The target is a DUF5329 domain-containing protein from Gammaproteobacteria. Its site is mostly helical, with a polar stretch beside a run of acidic residues and arginines.

Target sequence: MSRPARVIAILAALLAGTAYAVNDHAEIQHLLSTIGSSGCTFIRNGQDHPAEEAEDHLRMKYRRAGTRITTAEAFIERLASKSSWTGRPYLIRCGADAAVPSANWLTNRLDQFRTARSGT

Starting antibody Fv: VH: QVHLVQSGSELKKPGASVKVSCKASGYNFLLLEIKWVRQAPGQGLEWMGWIFVGNRVPAYAQGFTGRFVFSLDTSVDTAFLEISSLKTEDTGIYYCATNNVGDDEDEYPSFYQLDVWGRGTLVTVSS VL: QSVLTQPPSASGTPGQSVNISCSGSSSNLRRRSFYWYQQLPGTAPKLLIYRNDKRPSGVPDRFSGSKSDTSASLAISGLRSEDEADYYCATKGNYLNPGLFGGGTKLTVL

The two are predicted to dock like this:
Amino acid sequence: MSRPARVIAILAALLAGTAYAVNDHAEIQHLLSTIGSSGCTFIRNGQDHPAEEAEDHLRMKYRRAGTRITTAEAFIERLASKSSWTGRPYLIRCGADAAVPSANWLTNRLDQFRTARSGT
Amino acid sequence: QVHLVQSGSELKKPGASVKVSCKASGYNFLLLEIKWVRQAPGQGLEWMGWIFVGNRVPAYAQGFTGRFVFSLDTSVDTAFLEISSLKTEDTGIYYCATNNVGDDEDEYPSFYQLDVWGRGTLVTVSS
Amino acid sequence: QSVLTQPPSASGTPGQSVNISCSGSSSNLRRRSFYWYQQLPGTAPKLLIYRNDKRPSGVPDRFSGSKSDTSASLAISGLRSEDEADYYCATKGNYLNPGLFGGGTKLTVL
């Protein structure tokens, strides 16, 4: 039985996994910063918004959520995917590319962040 | 309108600790992000980090991850900066700041938009 | 340490215009907004310019900000003796370094 070795590996994965699963405030802050620095156009209820305004909007929603949002997946799905007022999906358009759902864009950025951290 | 009231000046010896307070009023404290900024004598402004009151999670700038602790007492709407093992190099003015969260019709406060500042707390560390 | 470089001092006479530069060394700053703070002697800093070129209520329009690429500039027209202060540019950081100030510029009005 190698539980001590798995506990050590689990603790190392849990430190990286606490960034992914339990304390994902660092991951949420990364997503917010990535939005604001993207240079992309964010589309909310049919209106275009600069990236920094989109960051500020989602940061306000995150602050108002208090302790209810504790994972990056919950942040993406519950706060950053669609308008709670209209139900319309948020979209992101970068450069000449077609607009994509913000949930897809953010999930990709989350995966990239997690991959980079686990490679260390 | 958010208001920040800081504790008074502190005179300390090297090796001691200090706890600076920053009492907020005029808005729901749980929705604030409290930023801490240091200014050594004759020097510029330096971000120390911040704490989001709603989740109690602090973030420290590089260089402030050791002896510096941000904490909260939400029963009295107060944020704290504690510095342990004081050094003479810790002498300076310590500010708390936040963004104004009043009427916001068309824009959301930026994380880096420090609209509201405390008056600062002078901490002097000398032997 | 600062990735935002400001001249340590600037000067002018009443009625003149002055520009204070803020140069960033990282291409990441191309997509970030700049902020400016005024610190009068013996006082806390005060927000002067946000999001490159916007003024909070109560800031006179003789203060203006601009951005080009990774650099920002604060322009002050019609200098007055009350403008004598330290001026700091700032920009956002990342999740490990939430903010960044320039080294500051001491403006003297002669």

H: and L: mark the antibody's heavy and light chains, each numbered sequentially; residues without a prefix belong to the target. All structures and binding effects here are model predictions, and experiments might show otherwise. The starting design is the current lead until a mutant improves on it.

Problem: What happens on changing H:tyrosine 108 to glutamate and H:proline 109 to alanine?

Solution: Computed binding goes down, and no reliable pose emerges. H:Tyr108 lies against Asp56, His57 and Met60, while H:Pro109 grazes Asp56. Glutamate may be repelled by Asp56, though either substitution could be responsible.

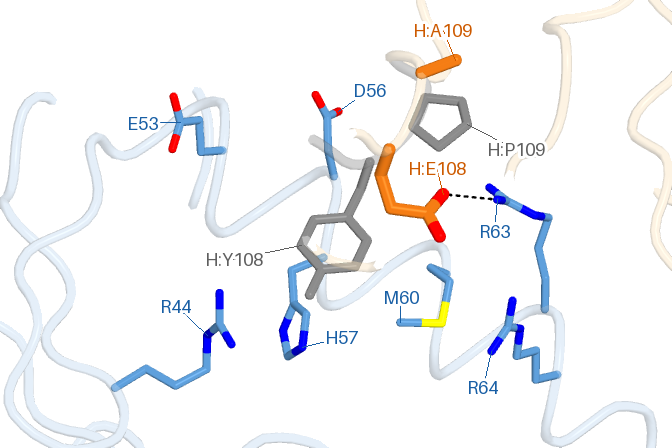
H:Glu108 and H:Ala109 near Asp56, His57 and Met60, with old side chains gray, new ones orange and target residues blue. Only one of the repeated predictions is pictured each time, with dashes for its possible hydrogen bonds; some don't hold up in repeat predictions, and the text doesn't count them.

Problem: How about H:phenylalanine 111 to tryptophan with L:arginine 51 to valine?

Solution: The pair is predicted to destabilize the complex, leaving its geometry uncertain. Valine cannot keep L:Arg51's salt bridge to Asp56, and tryptophan may be too bulky where H:Phe111 rests on Arg59.

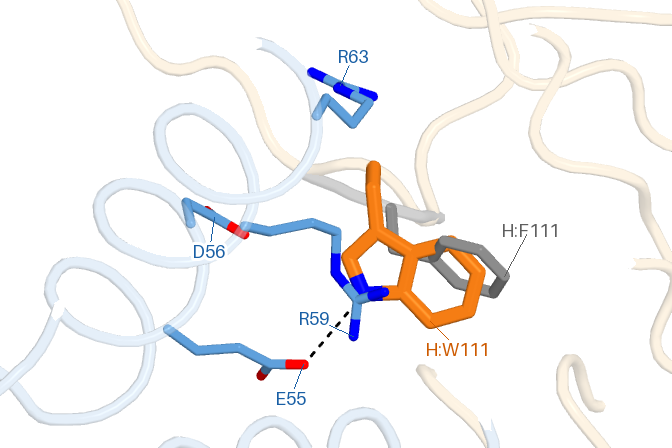
H:Phe111 to tryptophan, with Glu55, Asp56, Arg59 and Arg63.

Problem: What follows from H:leucine 31 to tryptophan and H:glutamate 33 to aspartate?

Solution: Computed binding holds about steady, so the current lead stays. H:Trp31 still packs against Arg64 and adds a backbone hydrogen bond to Arg63, while the shorter acid keeps the Arg63 salt bridge. New contacts with Gly66 and Arg59 elsewhere bring no net benefit.

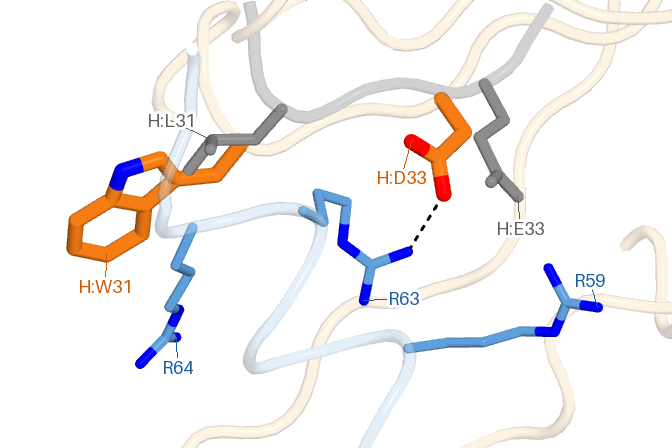
H:Trp31 and H:Asp33, with Arg59, Arg63 and Arg64.

Problem: What do H:phenylalanine 52 to proline and L:tyrosine 95 to phenylalanine do?

Solution: Computed binding goes down, without a trustworthy pose. H:Phe52 leans on Arg63, and L:Tyr95 on Gln29, His30 and Phe113. Proline removes a ring and constrains the backbone, while phenylalanine lacks tyrosine's hydroxyl; either might matter.

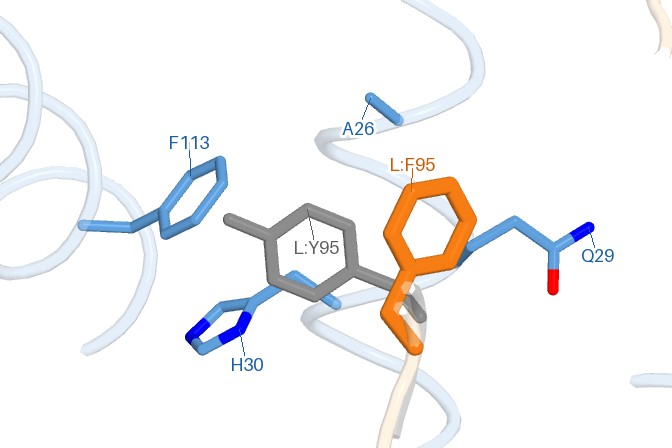
L:Tyr95 to phenylalanine, with Ala26, Gln29, His30 and Phe113.

Problem: How does a mutant fare with H:tyrosine 108 to serine, L:arginine 32 to asparagine and L:lysine 92 to tyrosine?

Solution: It is predicted to destabilize the complex, and its placement is unclear. It gives up the ring over Met60, L:Lys92's salt bridge to Glu55, and an arginine brushing Ser37 and Glu52. Losing both positive charges beside these acids may be costly.

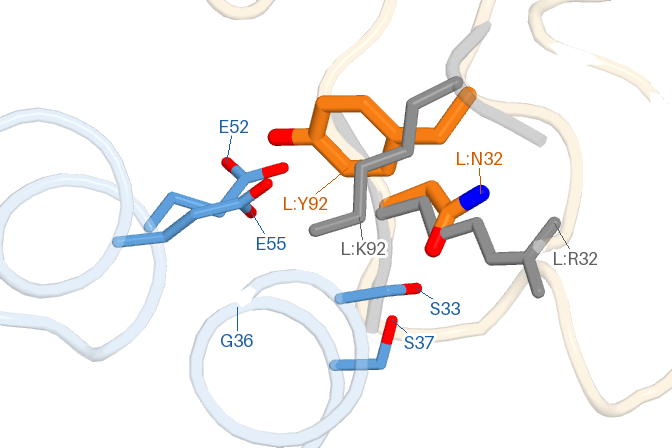
L:Tyr92 and L:Asn32 laid onto the earlier pose, with Ser33, Ser37, Glu52 and Glu55.

Problem: What is the effect of H:aspartate 104 to glycine with L:glycine 99 to phenylalanine?

Solution: Computed binding goes up, making this the current lead. Neither position touches the target steadily, before or after, so contacts do not explain the gain. Altered loop shape or reduced negative charge might.

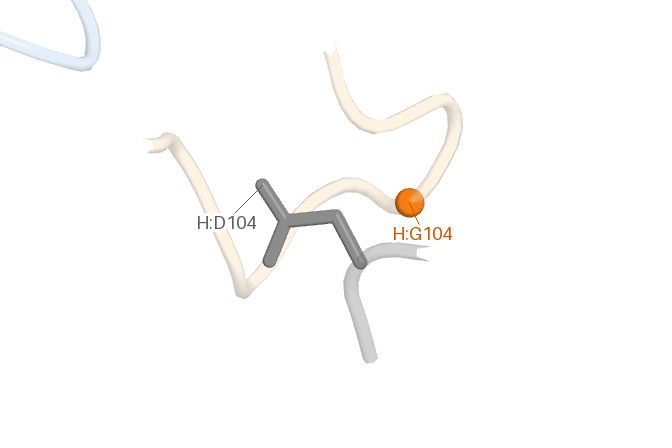
H:Asp104 to glycine, with the old binder laid onto the new pose and no target residue close enough to draw.

Problem: What about H:proline 109 to leucine and H:serine 110 to glycine?

Solution: Computed binding goes down. Both original residues skim Asp56; glycine still does, while leucine instead skims Met60 and Arg63. Such faint contacts offer little explanation.

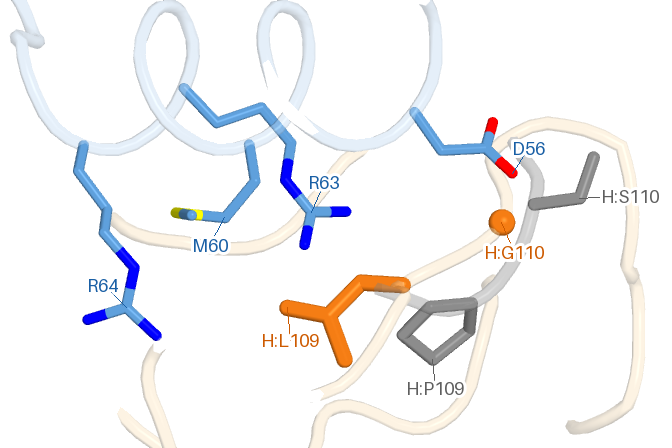
H:Leu109 and H:Gly110, with Asp56, Met60, Arg63 and Arg64.

Problem: What comes of H:glutamate 33 to tryptophan and H:phenylalanine 111 to glutamate?

Solution: Computed binding goes down sharply, and the pose cannot be established. Tryptophan forfeits the salt bridge to Arg63. Glutamate could in principle pair with Arg59, but it removes the ring packed there and probably brings negative charge near Glu55 and Asp56.

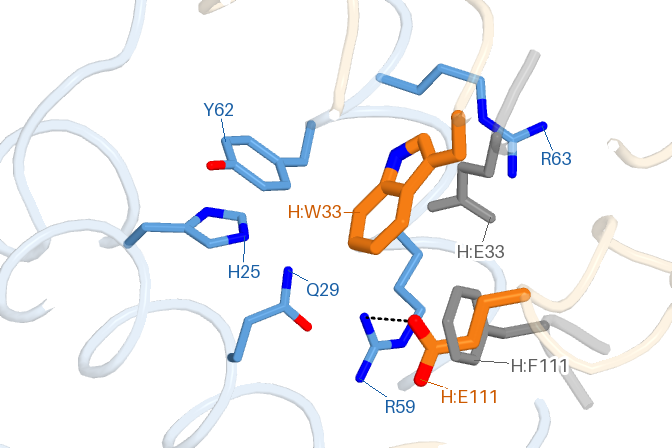
H:Trp33 and H:Glu111, with Gln29, Arg59, Tyr62 and Arg63.

Problem: What if L:serine 33 to lysine accompanies L:tyrosine 95 to phenylalanine?

Solution: The mutant is predicted to destabilize the complex. L:Ser33 hydrogen-bonds to Glu52 through backbone and side chain, whereas lysine, despite its complementary charge, only packs there. L:Arg31 also loses its hold on Ser38. Since L:Phe95 keeps the packing on His30 and Phe113, lysine is the likelier cause.

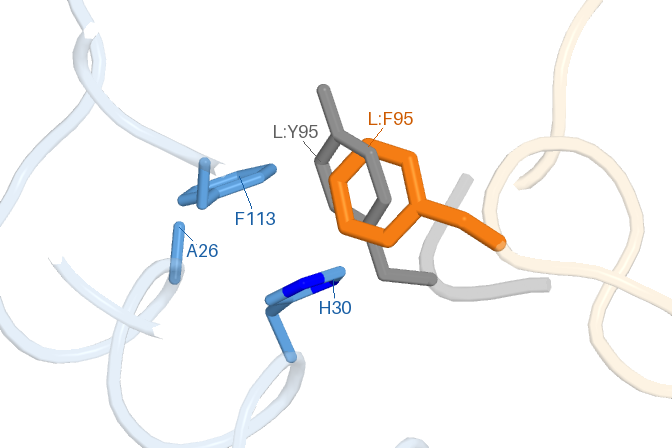
L:Tyr95 to phenylalanine, with Ala26, His30 and Phe113.

Problem: What results from H:phenylalanine 52 to tyrosine and H:aspartate 106 to tyrosine?

Solution: Together they are predicted to stabilize the complex and become the current lead. H:Tyr52 retains the ring's contact with Tyr62 and adds hydrogen bonds to Gln29 and Arg59, plausibly through its hydroxyl. H:Tyr112 also gains a hydrogen bond to Arg59. H:106 has no steady contact either way, but may contribute indirectly.

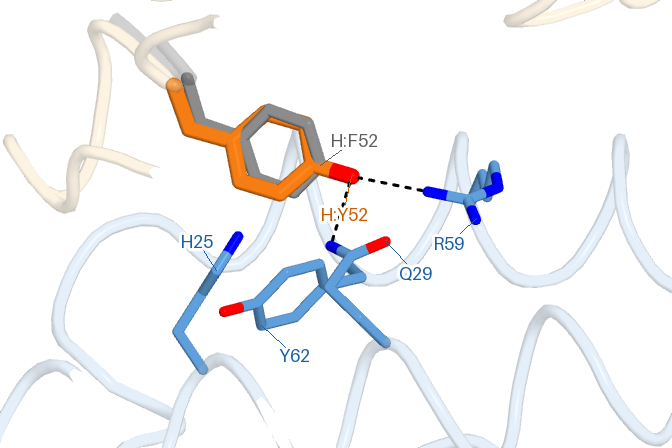
H:Phe52 to tyrosine, with His25, Gln29, Arg59 and Tyr62.

Problem: What happens with H:tyrosine 52 to leucine, L:arginine 51 to tyrosine and L:tyrosine 95 to leucine?

Solution: Computed binding goes down. H:Leu52 packs against Tyr62 and Arg63 but loses both hydrogen bonds. L:Tyr51 trades the Asp56 salt bridge for a hydrogen bond. L:Leu95 keeps Phe113 and reaches Ala26, but leaves Gln29 and His30. A new backbone bond from H:Phe111 to Asp56 apparently cannot compensate.

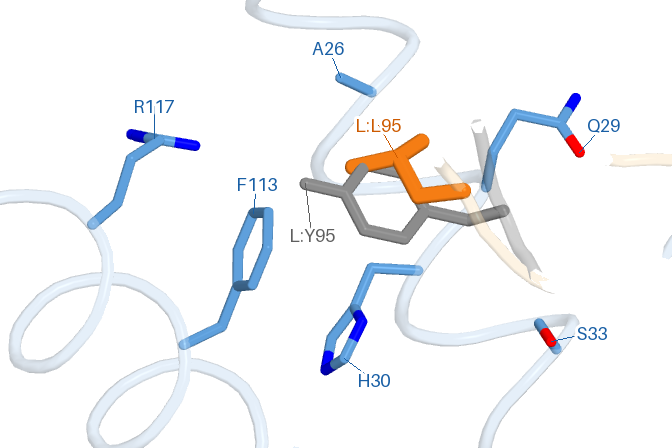
L:Tyr95 to leucine, with Ala26, Gln29, His30 and Phe113.

Problem: How do H:leucine 30 to threonine, H:glutamate 107 to arginine and H:glutamine 113 to alanine play out?

Solution: Computed binding goes up, and all three enter the current lead. None has a lasting target contact in either form, so the cause is unresolved. A less acidic CDR-H3 may suit the target's acidic patch.

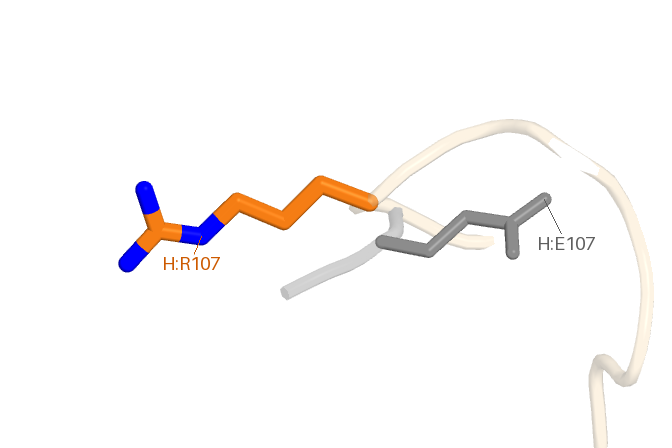
H:Glu107 to arginine, with no target residue near enough to draw.

Problem: What about H:proline 109 to glycine with L:lysine 92 to tyrosine?

Solution: The combination is predicted to stabilize the complex and becomes the current lead. L:Tyr92 packs against and hydrogen-bonds to Ser33, giving up lysine's links to Ser37 and Glu55. H:Gly109 still grazes Asp56, though no longer Arg63. Elsewhere, H:Tyr106 gains packing on Met60, H:Phe111 a backbone bond to Asp56, and L:Arg32 a bond to Ser33's backbone. Glycine may let the loop settle. L:Tyr92 also appeared in a mutant that fared worse, so its value may depend on context, such as retaining L:Arg32.

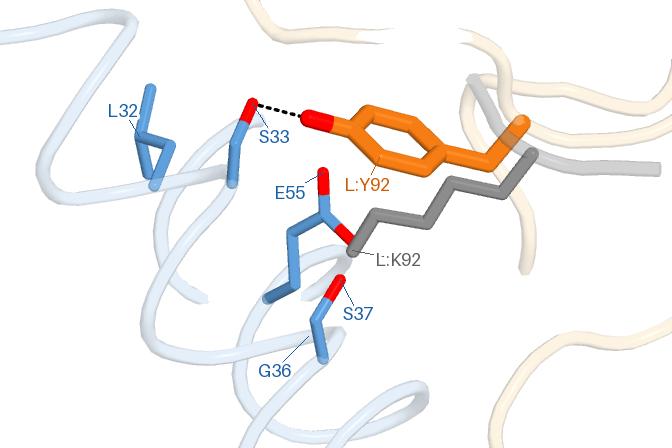
L:Lys92 to tyrosine, with Ser33, Gly36, Ser37 and Glu55.

Problem: What is the outcome of H:tryptophan 50 to aspartate and L:serine 33 to histidine?

Solution: The pair is predicted to destabilize the complex severely, with no dependable pose. Aspartate cannot reproduce H:Trp50's broad packing against Gln29, and histidine may crowd the spot where serine hydrogen-bonds to Glu52.

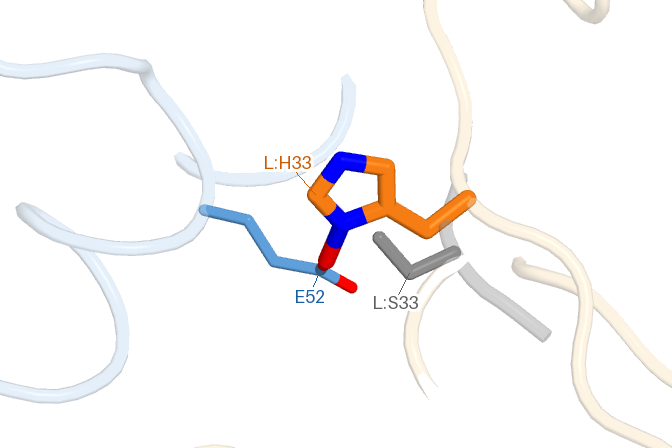
L:Ser33 to histidine, with Glu52.

The best design overall has a confidently modelled interface and far better computed binding than the start. It carries H:Thr30, H:Tyr52, H:Gly104, H:Tyr106, H:Arg107, H:Gly109, H:Ala113, L:Tyr92 and L:Phe99.

Its sequence: VH: QVHLVQSGSELKKPGASVKVSCKASGYNFTLLEIKWVRQAPGQGLEWMGWIYVGNRVPAYAQGFTGRFVFSLDTSVDTAFLEISSLKTEDTGIYYCATNNVGDGEYRYGSFYALDVWGRGTLVTVSS VL: QSVLTQPPSASGTPGQSVNISCSGSSSNLRRRSFYWYQQLPGTAPKLLIYRNDKRPSGVPDRFSGSKSDTSASLAISGLRSEDEADYYCATYGNYLNPFLFGGGTKLTVL

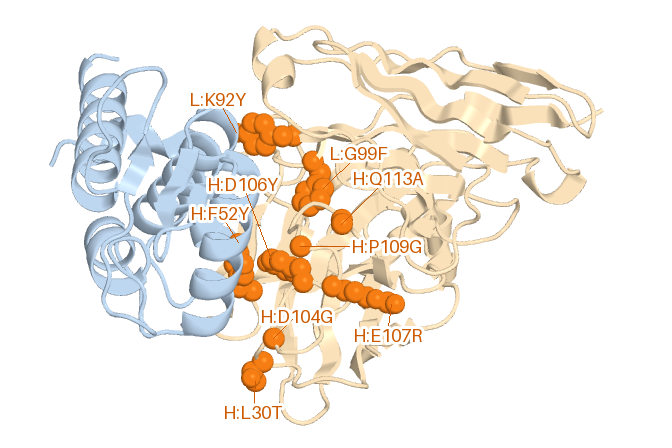
The whole final complex, target pale blue and binder pale orange, with side chains that differ from the start as orange spheres.

For this target, the predictions favor aromatic rings along the helices: H:Trp50 on Gln29, H:Phe111 on Arg59, H:Tyr106 on Met60 and Arg63, and L:Tyr95 on Gln29, His30 and Phe113. Tyrosine adds hydrogen bonding at H:52, to Gln29 and Arg59, and at L:92, to Ser33.

At the acidic patch they favor well-placed arginines: L:Arg51 pairs with Glu53 and Asp56, and L:Arg32 with Glu55, while L:Arg31 holds Ser37 and Ser38. Glu52 appears to prefer a small hydrogen-bond donor at L:33. Near Arg63 and Arg64, either acid seems acceptable at H:33, as does leucine or tryptophan at H:31. The preferred CDR-H3 is less acidic and more flexible, with H:Gly104 ultimately making backbone bonds to both arginines.

The predictions argue against replacing interface rings with acids, enlarging L:Ser33 or removing L:Arg51. Because every mutant combines substitutions, these preferences for individual positions remain inferences.